Computed effects of mutations in a minibinder for a Kutzneria carrier domain protein

The target was a carrier domain-containing protein from Kutzneria, possibly a single domain of the full protein. Carrier domains typically hold reaction intermediates on a flexible cofactor arm attached to a conserved serine. The target sequence was: MSSISEQTYQELASVILQCGGITVSIHRLSHRGTTFADIGVDSLGMLAVVRELEHRRRVDLGATAAQDCRTPHQLMSRLCEACDGEV

The modelled site was formed mostly by target helices. L17, Q18, C19 and G20 lay at one edge, S43, L44, L47 and A48 supplied a largely greasy centre, and R51, E52 and H55 added charged and polar groups. Loop residues G21, D42 and A63 completed the surface, with Q67 on a further helix. The site therefore offered a nonpolar strip with a basic residue, R51, and two acidic ones, D42 and E52, close by.

The binder was a 94-residue minibinder, and the starting design was: SRLKRLFRELARQASREILLNFLKKVLRFPRQEYRKGPSRETAEVIRTLEKIVGSGEPHDYVDEVEAMFGSPAFDPETITALEGTIADNIRRLQ

This is the structural model for those sequences.
Amino acid sequence: MSSISEQTYQELASVILQCGGITVSIHRLSHRGTTFADIGVDSLGMLAVVRELEHRRRVDLGATAAQDCRTPHQLMSRLCEACDGEV
Amino acid sequence: SRLKRLFRELARQASREILLNFLKKVLRFPRQEYRKGPSRETAEVIRTLEKIVGSGEPHDYVDEVEAMFGSPAFDPETITALEGTIADNIRRLQ
Repeated sequence: MSSISEQTYQELASVILQCGGITVSIHRLSHRGTTFADIGVDSLGMLAVVRELEHRRRVDLGATAAQDCRTPHQLMSRLCEACDGEV
Repeated sequence: SRLKRLFRELARQASREILLNFLKKVLRFPRQEYRKGPSRETAEVIRTLEKIVGSGEPHDYVDEVEAMFGSPAFDPETITALEGTIADNIRRLQ
């Protein structure tokens, strides 16, 4: 549950590139101290990333997810929890 | 509206490159909306933004961009995020 797979971070890297034009390694994304600000993803970019993940996974991450999740780990944890709750 | 006021202020202060980069970021949102559910309204917003960006002369289209922010292709969350981004850009120009 708390363990985030490499495949999940691969998807996040793809979404960040698609939505923000930013290339970032899976290693950097998976580091617990890395923030989206460190990567160069601003608040507008966060909204785009969250919406793309919601679309791909067909889940609702919550109205405040873009503001609440300051790190890739926080966002992926929320995504995994939302997906685990689906039937 | 606050977004319209902030956008006009950005357009007044920003170079061509800064304003173009902002509009490229704006374009992401109607593109995402179109993928979720294609509509003529969203397609027209995309077409208009692509034309303005492609022209390289965004200052010629301030009124058109301002009007575009009233489109249903921009939901309240997107409007709020755009306002924040514009405010940040204006601060950096000062």

All gains, losses and neutral effects reported here, like the structures themselves, are computed estimates, not measurements. In the starting model, two binder helices and a loop met the target. On helix 2, K25 paired with target D42, R28 reached target C19 and G20, F29 lay against target L44, L47 and A48, Q32 bonded to the backbone of target A48, and R35 formed a salt bridge with target E52. D75, in the loop before helix 5, and E77, on that helix, both paired with target R51. T78 hydrogen-bonded to the same arginine, while L82 and T85 covered target L44. This design was the first current lead.

The first mutant combined D75Y, A81R and L82F. It is predicted to destabilize the complex, so the starting design remained the current lead. Binder D75 had paired with target R51, A81 had only grazed target L44 and L47, and L82 had rested on target L44. The model gave no reliable placement for the three new side chains. Losing the acid at 75 probably hurt, but the shares of the three mutations cannot be separated.

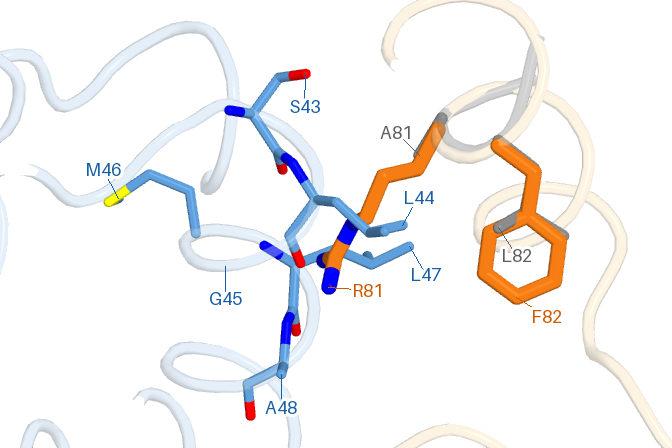
Close-up of A81R and L82F, laid onto the earlier design's pose, near target S43, L44 and L47, with old side chains gray, new ones orange and target residues blue. The close-ups each come from a single predicted structure, whose polar contacts are dashed; the text counts only contacts that most of the models share.

The next mutant carried R35N, A81I and T85E. Computed binding went down, and the current lead was kept. On the binder, R35 had supplied a salt bridge to target E52, and T85 had sat against target L44; A81 had made only slight contact. None of the replacements was placed with confidence. Asparagine is uncharged and could not have restored the pairing with E52, although the other two mutations may have contributed equally.

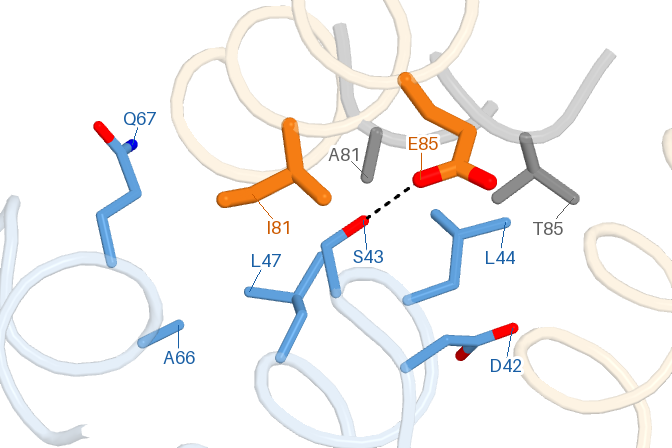
Close-up of A81I and T85E, with target D42, S43, L44 and L47 among the residues drawn.

R35I was then tested alone. By the model, this mutant is less likely to bind than the current lead, which stayed in place. Binder R35, on helix 2, had faced the acidic target residue E52. Isoleucine has no charge with which to answer that acid, the likeliest reason for the decrease, though the new side chain had no dependable modelled position.

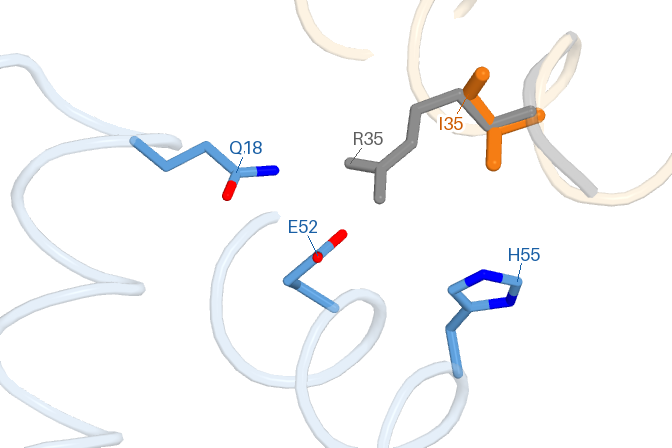
Close-up of R35I, laid onto the earlier design's pose, with target Q18, E52 and H55.

A81W was also a single mutation. Predicted affinity decreased, leaving the current lead unchanged. A81 sits on binder helix 5, where its small side chain had just touched target L44 and L47. Tryptophan is nonpolar, as those leucines are, but it is far larger than alanine. Its bulk may have been too much for this position; the model did not settle on a trustworthy arrangement.

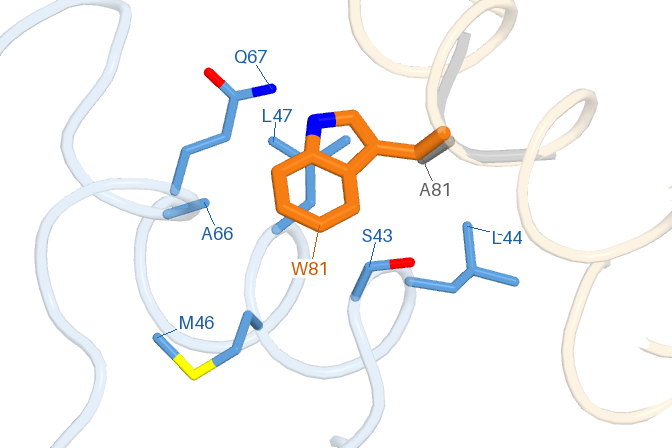
Close-up of A81W, laid onto the earlier design's pose, with target S43, L44, M46 and L47 among the residues drawn.

R35L returned to binder position 35 without any companion. It is predicted to destabilize the complex, and the current lead was not replaced. As before, the arginine's salt bridge to target E52 was at stake. Leucine, like isoleucine, is greasy and uncharged, so the same loss of charge pairing plausibly applies. Its contacts could not be assigned reliably.

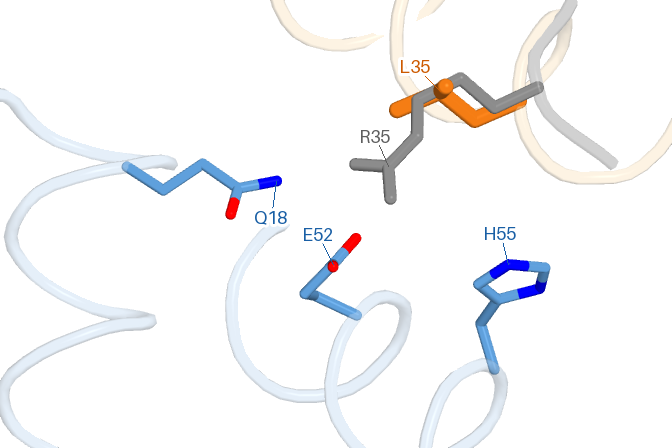
Close-up of R35L, laid onto the earlier design's pose, with target Q18, E52 and H55.

Another mutant joined R28E, R35L and K36S, all on binder helix 2. Computed binding went down relative to the current lead, which was retained. R28 had hydrogen-bonded to the backbone of target C19 and lain against C19 and G20, R35 had paired with target E52, and K36 had come only marginally near target H55. No replacement had a confident position. Since R35L alone had already lowered the prediction, the added effects of R28E and K36S remain unknown.

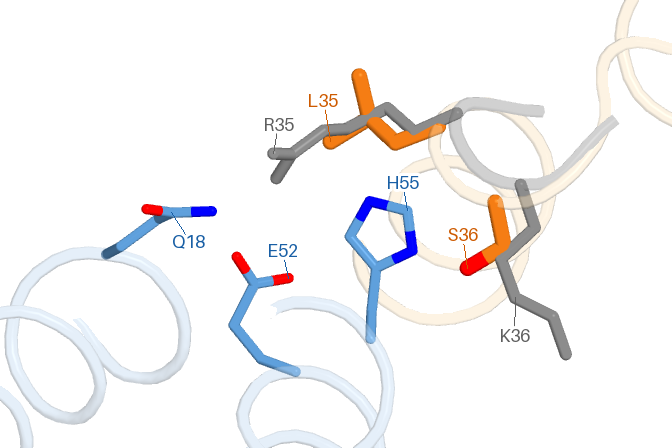
Close-up of R35L and K36S, laid onto the earlier design's pose, with target Q18, E52 and H55.

D75W, T78E and A81W were introduced together. The model rated this mutant less likely to bind, and the current lead carried on. Binder D75 and T78 had both engaged target R51, by salt bridge and hydrogen bond respectively, while A81 had made a light contact with target L44 and L47. The new interface was not resolved with confidence. A81W had been unfavorable alone, so its bulk may have contributed here, but the other two mutations cannot be judged separately.

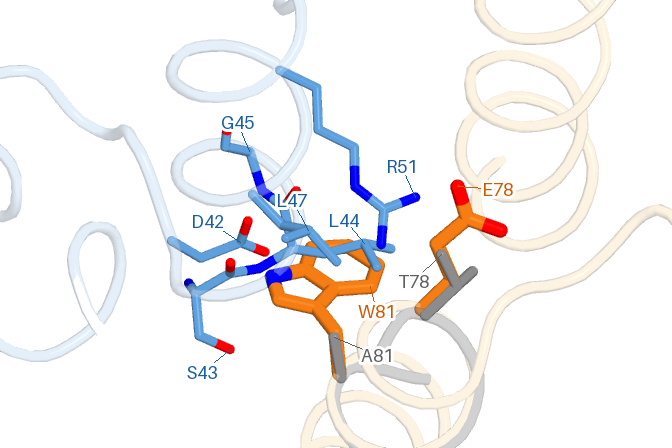
Close-up of A81W and T78E, laid onto the earlier design's pose, with target D42, S43, L44, L47 and R51 among the residues drawn.

D75N changed only the loop position. Predicted affinity decreased, and the current lead held. Asparagine is close to aspartate in size but carries no negative charge. The loss of the salt bridge to target R51 is therefore a reasonable explanation, although the model did not place N75 with certainty.

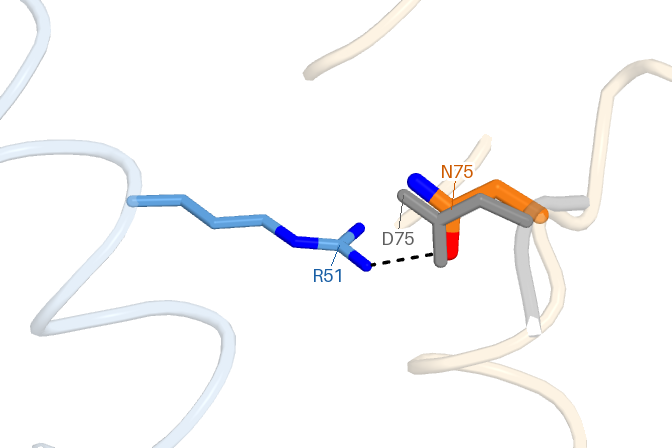
Close-up of D75N, with target R51.

Q32H, K36N and A81M formed the next mutant. It is predicted to destabilize the complex, so the current lead remained as it was. Binder Q32 had bonded to the backbone of target A48 and rested on that residue, whereas K36 and A81 had made only minor contacts with target H55 and with L44 and L47. None of the new side chains could be located dependably, and the contacts do not show which mutation mattered.

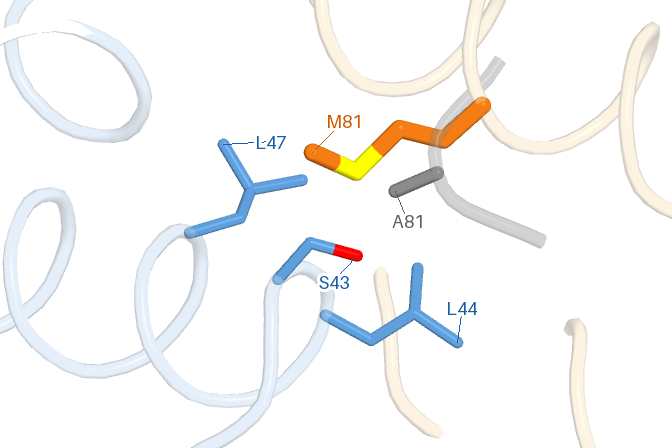
Close-up of A81M, with target S43, L44 and L47.

K36R was a conservative single mutation on helix 2. Computed binding was essentially unchanged, and the current lead was kept. Lysine at binder position 36 had only skirted target H55. Arginine preserves the positive charge, which may be why the prediction hardly moved, but its own contacts were not confidently modelled.

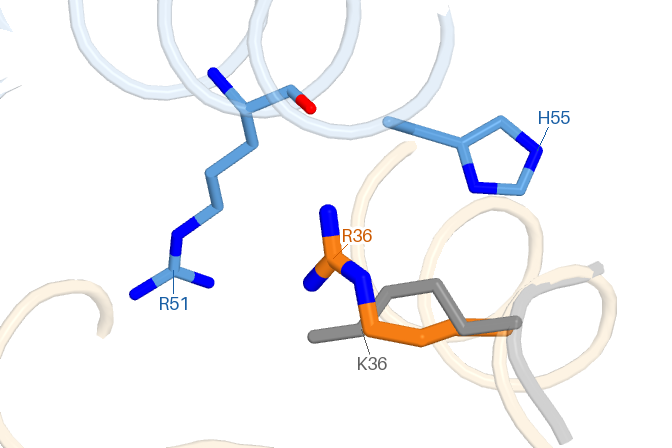
Close-up of K36R, laid onto the earlier design's pose, with target R51 and H55.

L82M, a single mutation on helix 5, came next. Predicted affinity increased by a large margin, and this mutant became the current lead. Binder M82 still covered target L44, just as L82 had. Elsewhere, binder F22 now met target L44, E33 formed a salt bridge with target R51, and E77 touched target A63. Methionine's more flexible nonpolar side chain may have eased a better overall fit, but the direct contact at 82 does not by itself account for so large a gain.

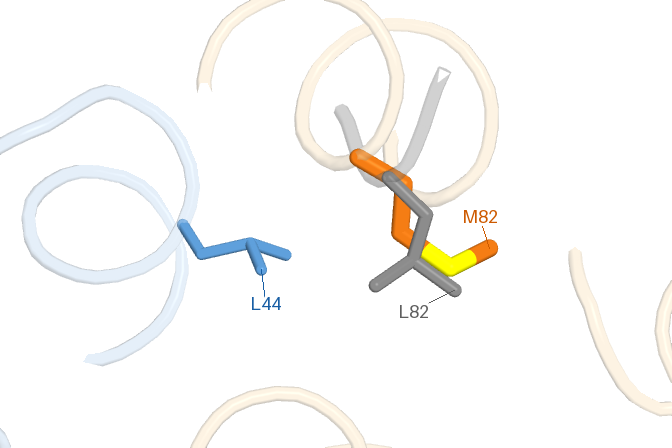
Close-up of L82M, with target L44.

P30Y, Y34E and T78V were then added to the L82M design. Computed binding went up greatly again, and the combined mutant became the current lead. Binder positions 30 and 34 had no steady target contact before or after. At 78, threonine's hydrogen bond to target R51 gave way to valine lying against target L47. Binder Q32 now bonded to target Q18, while F22 and T85 lost their contacts with target L44 and E77 left target A63. Valine's nonpolar character suits L47, but the gain belongs to the three mutations jointly.

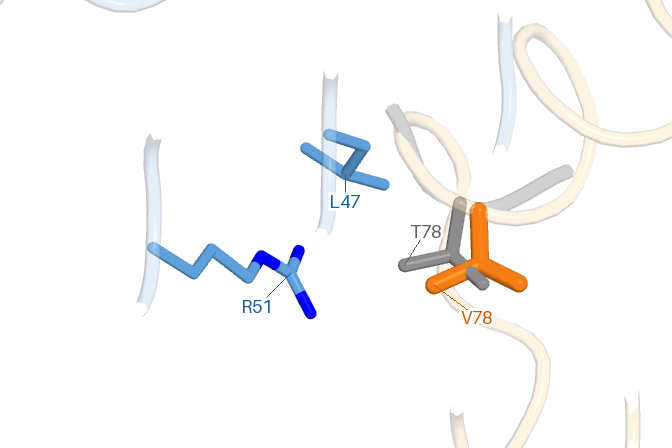
Close-up of T78V, with target L47 and R51.

The following mutant brought K36Y, E77K and V78F into the new lead. The model saw no clear change in binding, and the current lead stayed. K36 had by then paired with target E52 and touched H55; Y36 kept H55, added R51 and hydrogen-bonded to E52. F78 reached target R51 as well as L47. Against this, K77 placed a positive charge near target R51, and binder R28 and Q32 lost their bonds to target Q18. The gains and losses may have offset one another.

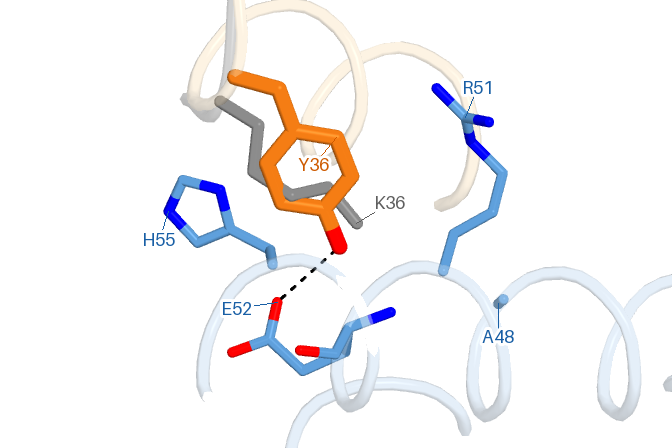
Close-up of K36Y, with target A48, R51, E52 and H55.

E77D was made alone. Predicted affinity was about level with that of the current lead, which was not replaced. The shorter aspartate kept contact with target L47 but lost the modelled salt bridge to target R51. Binder D75 and E33 also carried acids that paired with R51 in the lead, which might explain why the loss mattered little.

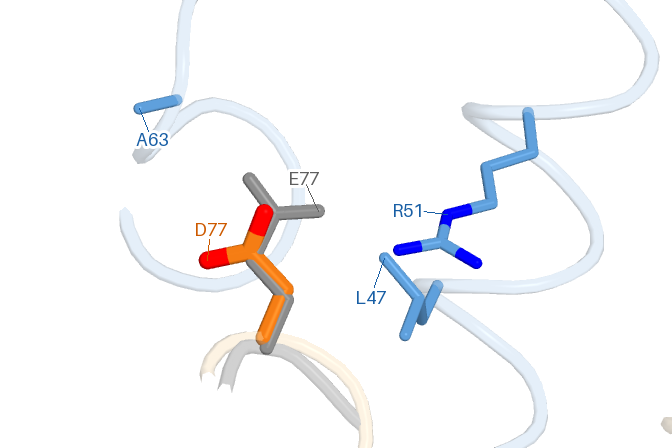
Close-up of E77D, with target L47, R51 and A63.

K36L, V78W and G84A were combined next. This mutant is predicted to destabilize the complex strongly, and the current lead was retained. L36 still touched target H55 but gave up the salt bridge to target E52. W78 covered L44 as well as L47, and residue 84 only brushed target S43 in either form. Binder R28, Q32 and T85 also lost contacts with target C19, Q18 and D42. Losing the charge at 36 may have contributed, but no single mutation can be blamed.

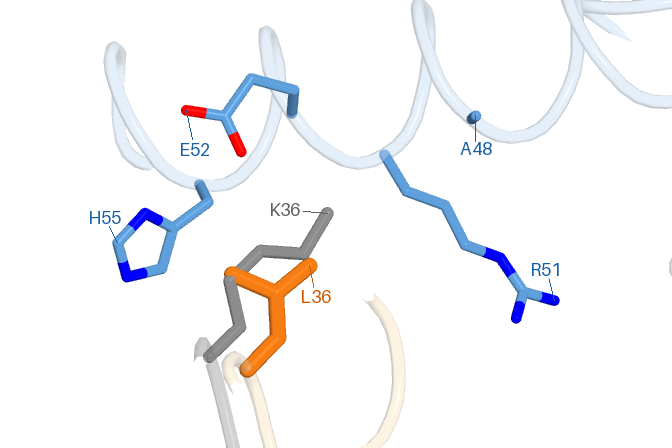
Close-up of K36L, with target A48, R51, E52 and H55.

Q32G, R35Q and A81S made up the last mutant. Computed binding was roughly unchanged, so the current lead stood. G32 lost the contacts with target Q18, and Q35 exchanged the salt bridge to target E52 for a faint touch on Q18. S81 kept alanine's contacts with target S43, L44 and L47. Binder K36, which also paired with E52 in the lead, may have cushioned the loss at 35.

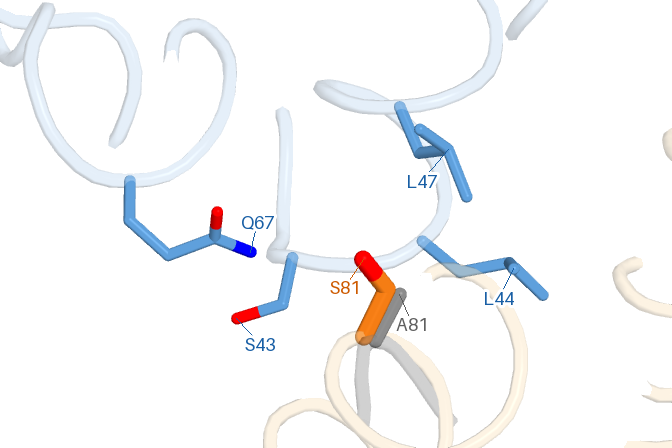
Close-up of A81S, with target S43, L44, L47 and Q67.

The overall best design was thus the starting sequence with L82M, P30Y, Y34E and T78V, predicted to bind far better than the start. Its sequence was: SRLKRLFRELARQASREILLNFLKKVLRFYRQEERKGPSRETAEVIRTLEKIVGSGEPHDYVDEVEAMFGSPAFDPEVITAMEGTIADNIRRLQ

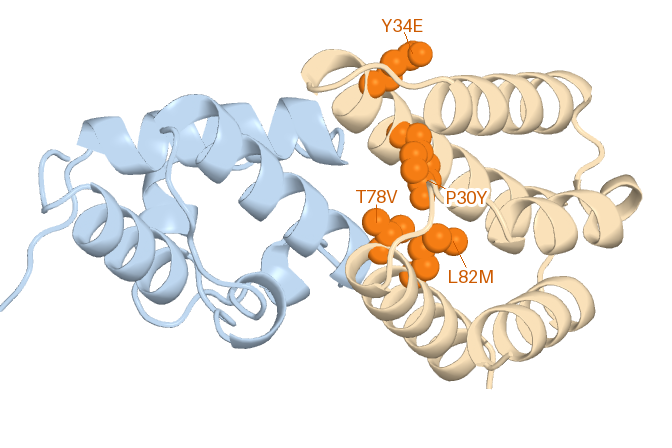
The whole final complex, with the target pale blue, the binder pale orange and the side chains that differ from the start shown as orange spheres.

For this target, the predictions favor a binder that joins a nonpolar centre to well-placed charges. F29, V78 and M82 covered the strip formed by target L44, L47 and A48. Methionine at 82 has the clearest support, since it was tested alone; phenylalanine there was tried only in a losing combination. At 78, valine arrived with a large joint gain and phenylalanine was tolerated in company, while glutamate and tryptophan appeared only in weaker combinations. Position 81 seems to need a small side chain: tryptophan alone was unfavorable, larger residues appeared only in weaker mutants, and serine was tolerated.

Around that centre, acids suit target R51 and bases suit target D42 and E52. An acid at 75 is the best supported, because even asparagine lowered the prediction. Arginine at 35 was important in the starting design, though glutamine was tolerated in a later combination. At 36, lysine and arginine were equivalent in the starting design, and tyrosine was acceptable in company; leucine belonged to a strongly unfavorable mutant. Position 77 looks more forgiving. K25 and R28 fit the same charge pattern, but K25 was never varied and R28E was never isolated. The predictions advise against removing the acid at 75, placing bulk at 81, or replacing arginine 35 with a greasy residue unless other contacts can compensate.